A phenylalanine closes the sequence of our target, the Gp23 protein, and places its aromatic ring in a binding site shared with a few short strands, their loops and the end of a helix. Facing this site is a helical minibinder of 66 residues.

Target sequence: MTKYEELIEEIASYGVKVIEMRLGQDCGYCCNDVIFINETSPEKTKYCILAEEIGHYFTNHGNITNLSKIENIHQENKARAWAYERLVSPEALIEALLKGVNSTEEITEYFNITKDFFLEAIKYYRKRYGIYYVSKECVLNLEPLKLIKF

Starting binder: HLSPAEQASIDALIEVLHTQLQRVIDDPRSPERRSQLTKLMEKLRKVGNPRLTREVDEAERIFNAL

Modelled complex:
């Protein structure tokens, strides 16, 4: 079962359907308890977009049709943060680096994510944690990406 | 009696410590920043290096005053 299919099953347990259809671009859309994903998008792209739409579902708790620009930016940031933590958390990234998964190409293949998604996740973690993320096993340096052992 | 590599590793850990302490100073009420620093200080004491332990002792005194 692919990571994308597993994520679909995860949200289905909450009563949310995922429907693939032609949307004309690499995008997704969440309305009520239905998530729409562009059917022609590459699998890594669909996986990242689905995670973001699930993030919207969990962080919004309902219809958000007429929020202000600032409220919309805040809600989008929460949804993206949920997706980053679910698909490529700092702890999962540490585990991958410990296994010798080091290059951007290796990392994106390991996590089944797009390069853009990965770079945006790192950018988010740098804002949230600064340059260093402290774990039980080591320190994750976020610029450049490497491990510092205790 | 430490190798140059071992000394560089200690220097890197001290830099991490100072950076994390500064983040708490900049936002003392952040539970995340406080948790990251306390976790780090605990781990650094277990390394057992005297110079690093002195740095952790000083950082802890500052942290407790915040």
């Amino acid at each position: 079962m692919t990571k994308y299919e597993e994520l679909i099953e995860e949200i289905a347990s909450y009563g949310v359907k995922v429907i693939e259809m032609r949307l004309g671009q690499d995008c997704g859309y969440c309305c009520n308890d239905v998530i729409f994903i562009n059917e022609t998008s590459p699998e890594k792209t669909k996986y990242c977009i689905l995670a973001e739409e699930i993030g919207h579902y969990f962080t919004n708790h309902g219809n958000i049709t007429n929020l202000s620009k600032i409220e919309n930016i805040h809600q989008e940031n929460k949804a993206r943060a949920w997706a980053y933590e679910r698909l490529v958390s700092p702890e999962a990234l540490i585990e991958a680096l410990l296994k010798g998964v080091n290059s951007t190409e290796e990392i994106t293949e390991y996590f089944n994510i797009t390069k853009d998604f990965f770079l945006e996740a790192i950018k988010y973690y740098r804002k949230r944690y600064g340059i260093y993320y402290v774990s039980k096993e080591c320190v994750l340096n976020l610029e450049p990406l490497k491990l510092i052992k205790f | 009696h430490l190798s140059p590599a071992e000394q560089a590793s200690i220097d890197a850990l001290i830099e991490v410590l100072h950076t994390q302490l500064q983040r708490v100073i900049d936002d003392p009420r952040s539970p995340e920043r406080r948790s990251q620093l306390t976790k780090l200080m605990e781990k650094l004491r277990k390394v057992g290096n005297p110079r690093l332990t002195r740095e952790v002792d000083e950082a802890e005194r500052i942290f407790n005053a915040l």

Every structure and every effect on binding described here is computed, not measured.

Residues numbered above 100 belong to the target, and the others named here belong to the binder. On the binder's first helix, Leu13 lies against that last phenylalanine, Phe150, while Val16 and Thr19 meet Tyr132, and Arg23 reaches Arg128 and Tyr129. On the second helix, Glu32 forms a salt bridge with Arg128; Gln36, Lys39 and Leu40 gather around Val134; and Lys43, Leu44 and Val47 border Phe150. Each round makes one edit to the best design so far.

Round 1 tries L44E on the second helix, where Leu44 rests against the target's Phe150. The edit is predicted to be binding-neutral, and Leu44 stays. Glutamate still leans on the ring, presumably through its methylene groups, which suggests that this position does not need a fully hydrophobic side chain.

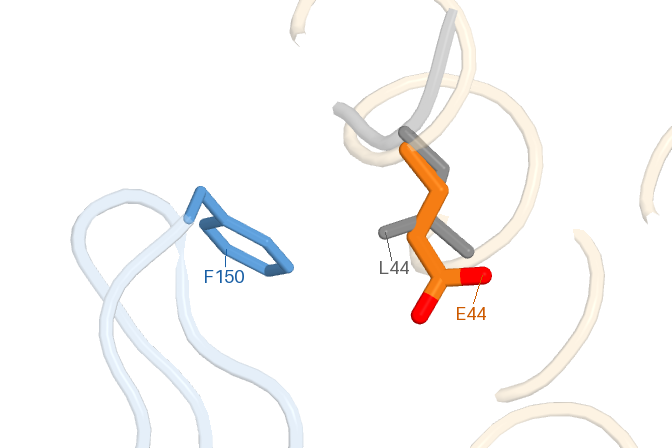
L44E beside the target's Phe150, with the old side chain in gray, the new one in orange and the target in blue. The close-ups each come from a single predicted structure, whose polar contacts are dashed; the description keeps to bonds found in a majority of the models.

Round 2 moves one turn back along the helix for L40H. Leu40 contacts Val134, on a target strand. In predicted binding, the variant falls far below the starting design and is dropped. No reliable bound arrangement emerges, so there are no new contacts to read. A polar, rigid imidazole is probably a poor partner for this nonpolar patch.

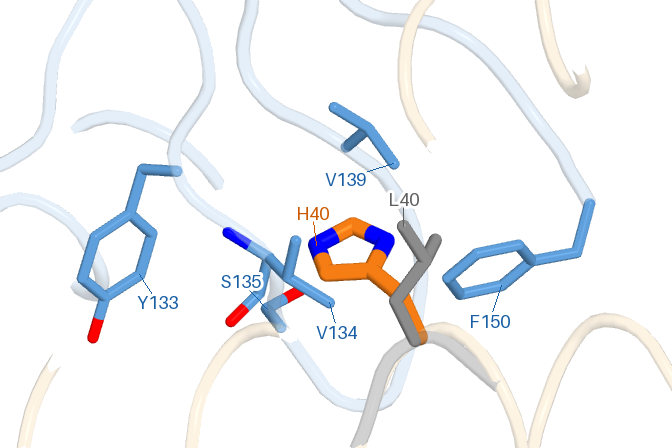
L40H laid onto the earlier design's pose, with target residues Tyr133, Val134, Ser135, Val139 and Phe150.

Round 3 makes S9K on the first helix, where Ser9 has no lasting contact with the target. All told, the variant is predicted to bind far more strongly, and it becomes the best design so far. Lys9 donates a hydrogen bond to the backbone of the target's Phe150. Lysine likely spans a gap that serine cannot, and its positive charge may suit the carboxylate end of the modelled chain.

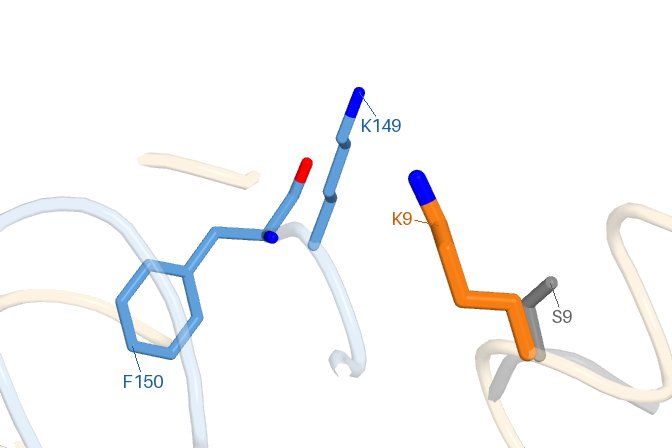
S9K with the target's Lys149 and Phe150.

Round 4 tests Q36R. On the second helix, Gln36 lies against the target's Val134 and hydrogen-bonds to its backbone. The edit is a large loss for modelled binding, so Gln36 remains. Arginine keeps the backbone bond and reaches Tyr129, while the binder's Glu15 and Gln20 gain hydrogen bonds to Tyr132. However, Glu32 loses its packing against Arg128 and Tyr129, as does Lys39 against Val134. The longer side chain seems to unsettle its neighbours, at a cost the new contacts do not repay.

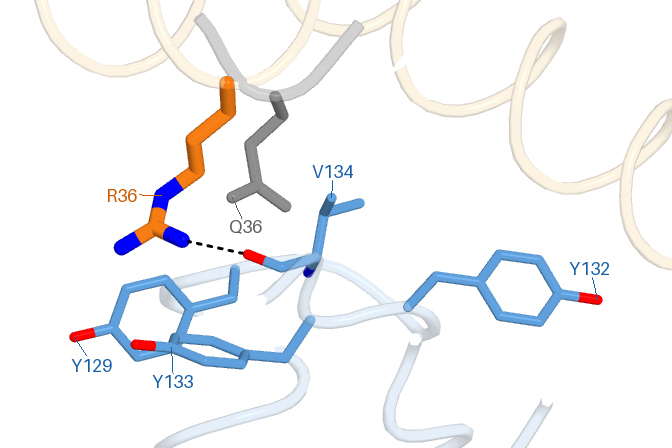
Q36R among the target's Tyr129, Tyr132, Tyr133 and Val134.

In round 5, E15V replaces a first-helix glutamate that only grazes the target's Tyr132. The variant's computed binding parallels that of the best design so far, and the edit is not kept. Valine is just as marginal a neighbour to the ring, so its hydrophobic surface probably has little to cover.

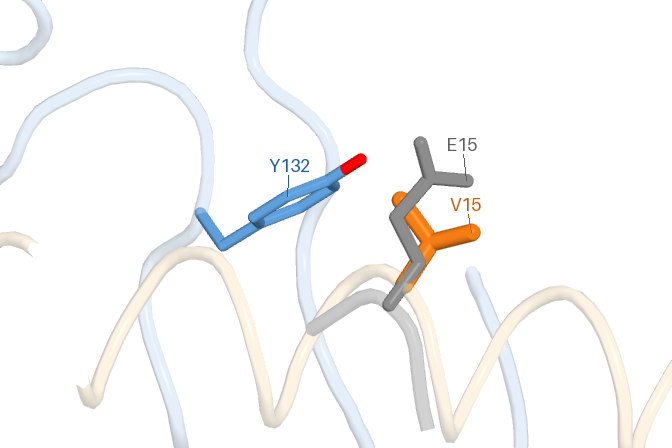
E15V near the target's Tyr132.

Round 6 brings L40F. In the best design so far, Leu40 touches both Val134 and Phe150 of the target. Overall, the variant is expected to bind far more weakly, and leucine stays. The binder can no longer be placed on the target with confidence. Since phenylalanine is nonpolar, polarity alone cannot explain both this result and that of histidine; more likely, a flat ring fits badly in a space that suits leucine.

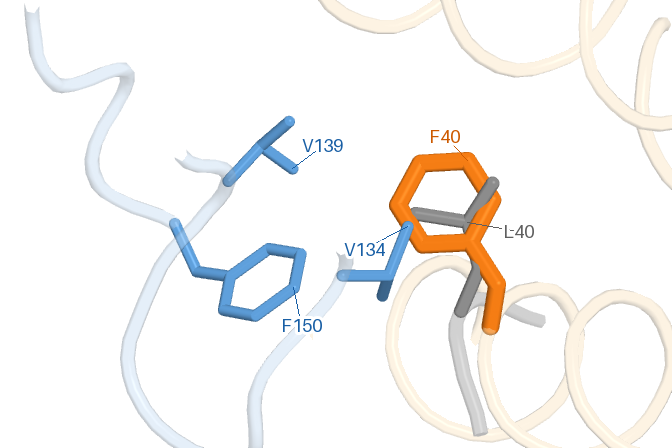
L40F with the target's Val134, Val139 and Phe150.

Round 7 reverses a charge with K9E, at the lysine that bonds to the backbone of the target's Phe150. This is a predicted loss for binding, and Lys9 is retained. Glu9 finds no steady partner, although elsewhere the binder's Gln20 settles against Val134 and Lys39 bonds to that residue's backbone. Glutamate has length but no side-chain donor, which supports the idea that position 9 benefits from a donor, a positive charge or both.

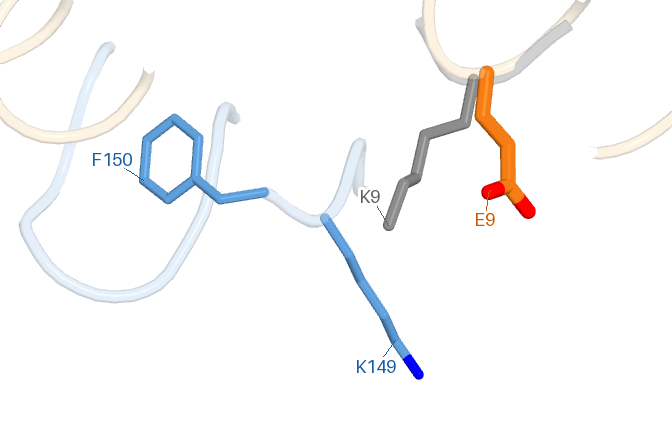
K9E with the target's Lys149 and Phe150.

Round 8 applies R23K to the first helix. Arg23 hydrogen-bonds to the backbone of the target's Arg128 and Tyr129 and lies along the Tyr129 side chain. In the model, the variant binds far less well than the best design so far, and it is set aside. Its position on the target is uncertain. Charge alone appears insufficient: lysine lacks the broad, flat guanidinium group that lets arginine bridge neighbouring carbonyls.

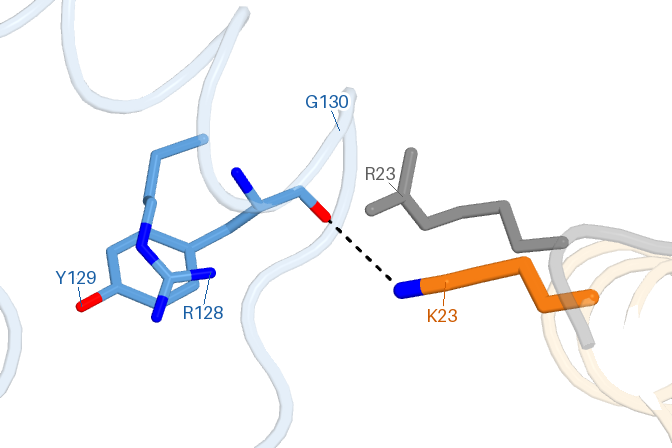
R23K beside the target's Arg128, Tyr129 and Gly130.

Round 9 tries E15Q, turning the acid at the fringe of the target's Tyr132 into an amide. On balance, the variant is predicted to bind no differently, so Glu15 stays. Glutamine also just brushes the tyrosine. With an acid, an amide and valine faring alike, position 15 probably contributes little.

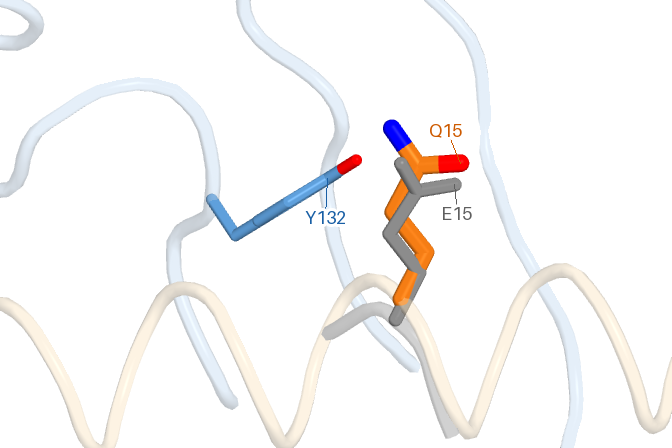
E15Q near the target's Tyr132.

Round 10 makes K43D on the second helix. Lys43 hydrogen-bonds to the backbone of Lys136, in a target loop, and rests against both that residue and Phe150. The edit is a heavy loss for computed binding and is discarded. The prediction yields no dependable complex. Aspartate is short and cannot donate the bond, so it plausibly gives up both the polar contact and the packing.

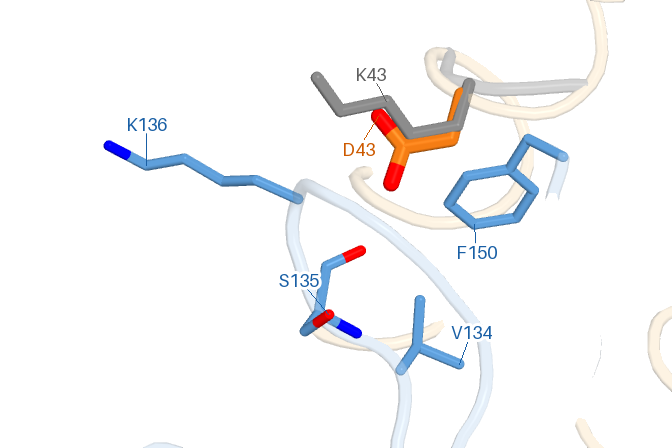
K43D laid onto the earlier design's pose, with target residues Val134, Ser135, Lys136 and Phe150.

In round 11, K43L puts a hydrophobic side chain in place of the same lysine, between the target's Lys136 and Phe150. The variant's predicted binding trails the best design so far by a wide margin, and Lys43 remains. Again, no trustworthy placement is found. Leucine could offer packing, but like aspartate it lacks lysine's reach and amino group, and that shared lack may explain both results.

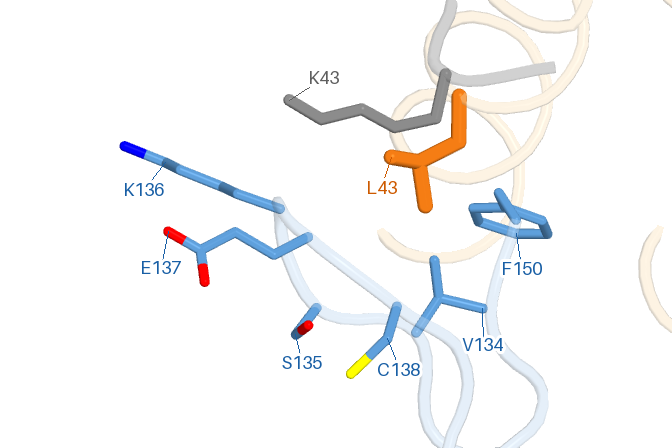
K43L with the target's Val134 through Cys138 and Phe150.

Round 12 tests L44S, shrinking a leucine that sits against the target's Phe150. All told, the variant is modelled as binding more strongly, and Ser44 joins Lys9 in the best design so far. Serine hardly reaches the ring, and Lys9 loses its hydrogen bond to the Phe150 backbone, so the contacts do not explain the gain. Together with L44E, the result suggests that leucine's packing here is dispensable.

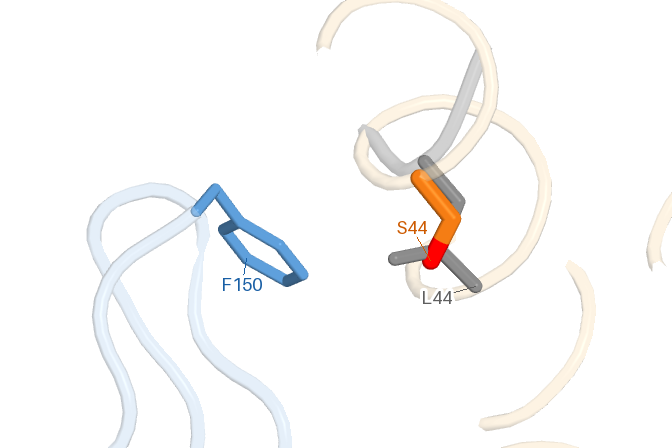
L44S beside the target's Phe150.

Round 13 introduces R23S, at the arginine that holds the backbone of the target's Arg128 and Tyr129. The edit is a large predicted loss for binding and is not carried forward. The model settles on no convincing way to seat the binder. Serine is presumably too short to reach those carbonyls, and since lysine does not substitute either, the position seems to need arginine's shape as well as its length.

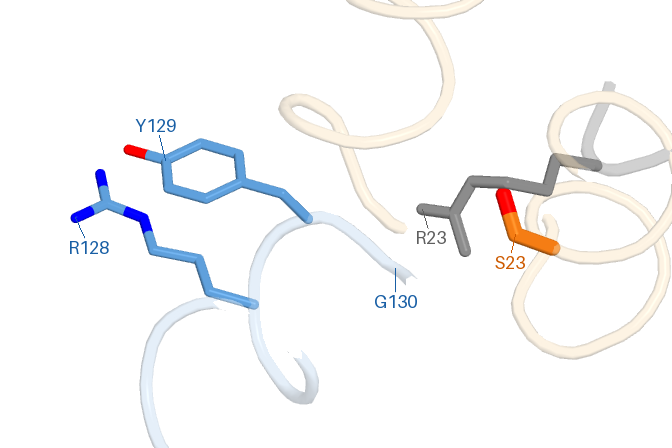
R23S beside the target's Arg128, Tyr129 and Gly130.

Round 14 turns to K39S on the second helix, where Lys39 lies across the target's Val134 and Ser135. In computed binding, the variant greatly underperforms the best design so far, and lysine is kept. Ser39 retains only a faint touch on Val134. Lysine's long hydrocarbon stem is a packing surface in its own right, and removing it probably leaves this patch uncovered, though the lost charge could also matter.

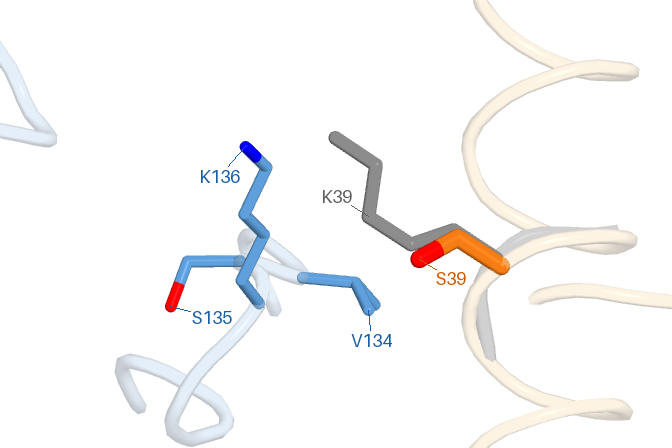
K39S with the target's Val134, Ser135 and Lys136.

In round 15, T19S removes a methyl group from a first-helix threonine that contacts the target's Tyr132. Overall, the variant is expected to bind about as strongly, and Thr19 stays. Serine still meets the tyrosine, while the binder's Gln20 picks up contact with Val134 and Arg23 with Gly130. The methyl group appears unnecessary, or these small adjustments make up for it.

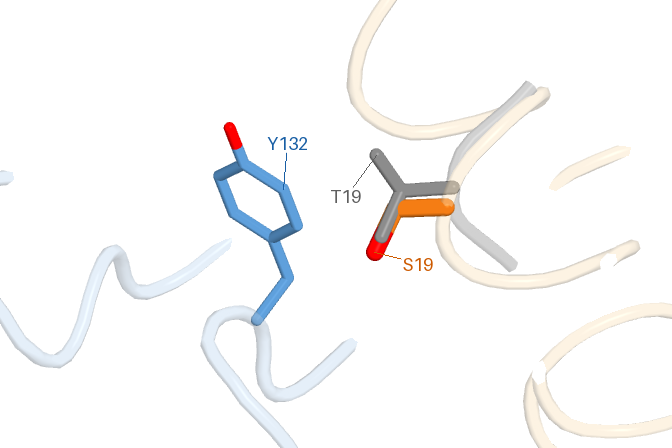
T19S beside the target's Tyr132.

Round 16 makes Q7E near the start of the first helix, where Gln7 has no persistent contact with the target. The edit is a loss for modelled binding, so glutamine remains. Glu7 makes no steady contact either, and the binder's distant Glu32 loses its packing against Arg128. The contacts offer no direct explanation; an effect of the added negative charge on the binder as a whole is one possibility.

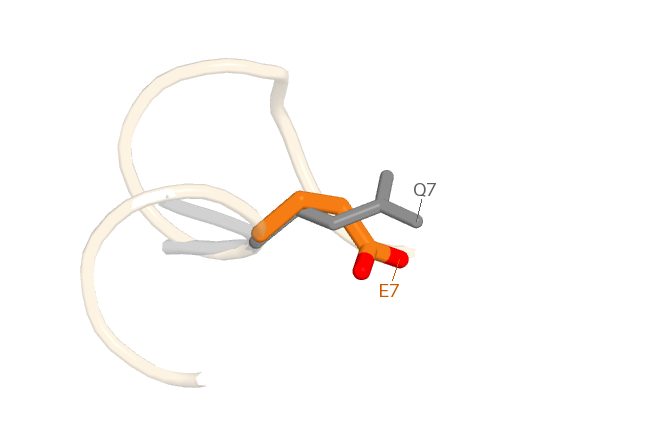
Q7E on the binder, with no target residue close enough to be drawn.

Round 17 tries K9R. With Ser44 in place, Lys9 only skims the target's Ile148, Lys149 and Phe150. In predicted binding, the variant outperforms the best design so far and takes its place. Arg9 hydrogen-bonds to the backbone of both Lys149 and Phe150. Its longer reach and broader donor group probably secure the chain end better than lysine does, while serine is too short and glutamate has the opposite charge.

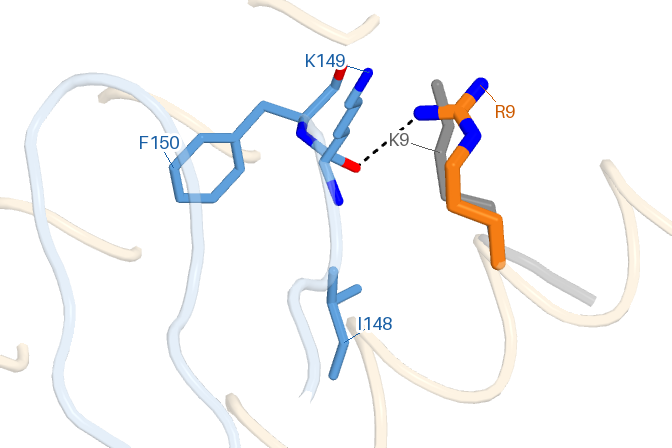
K9R with the target's Ile148, Lys149 and Phe150.

Round 18 tests T19V, exchanging a hydroxyl for a methyl group where Thr19 meets the target's Tyr132. All told, the variant's predicted binding is about the same, and the edit is not kept. Valine lies against the same ring, and the binder's Glu15 gains a hydrogen bond to that tyrosine. Serine, threonine and valine all serve, so a small side chain seems sufficient here, polar or not.

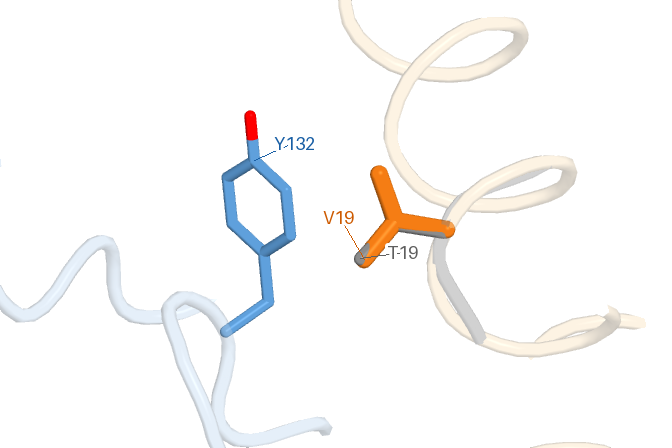
T19V beside the target's Tyr132.

The best design overall comes from round 17. It differs from the start by S9R, reached by way of lysine, and L44S, and it is predicted to bind far more strongly, with a confidently modelled interface.

Final binder: HLSPAEQARIDALIEVLHTQLQRVIDDPRSPERRSQLTKLMEKSRKVGNPRLTREVDEAERIFNAL

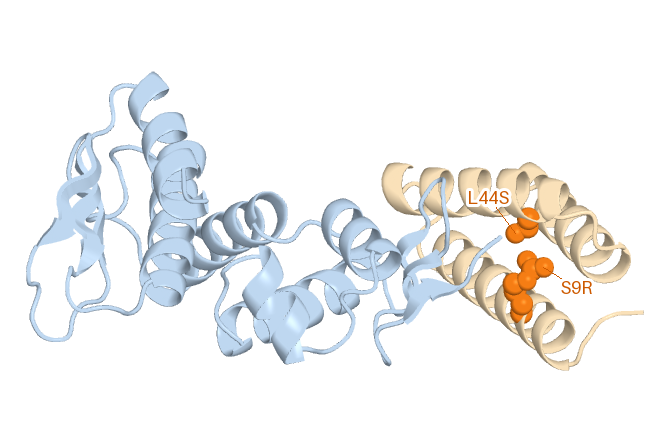
The whole final complex, with the target in pale blue, the binder in pale orange and the changed side chains, Arg9 and Ser44, as orange spheres.

For this target, the predictions favor long side chains that hydrogen-bond to exposed backbone. On the binder, that means arginine at 9 for Lys149 and Phe150, arginine at 23 for Arg128 and Tyr129, glutamine at 36 for Val134, and lysine at 43 for Lys136. Between these anchors they favor well-fitted aliphatic packing, with Leu40 against Val134 and Phe150 and the stem of Lys39 across Val134 and Ser135. The binder's Ala12, Leu13, Val16 and Val47 complete the nonpolar surface, and Glu32 pairs with the target's Arg128, although no edit tests these positions.

There is more freedom at binder positions 15 and 19, which accept the polar and nonpolar replacements tried, and at 44, where serine is preferred to leucine. The predictions argue against rings at 40, acids at 7, 9 or 43, leucine at 43, and shortening 23 or 39 to serine. They also caution against treating long polar side chains as interchangeable: arginine improves on lysine at 9, but lysine at 23 and arginine at 36 each carry a large predicted cost.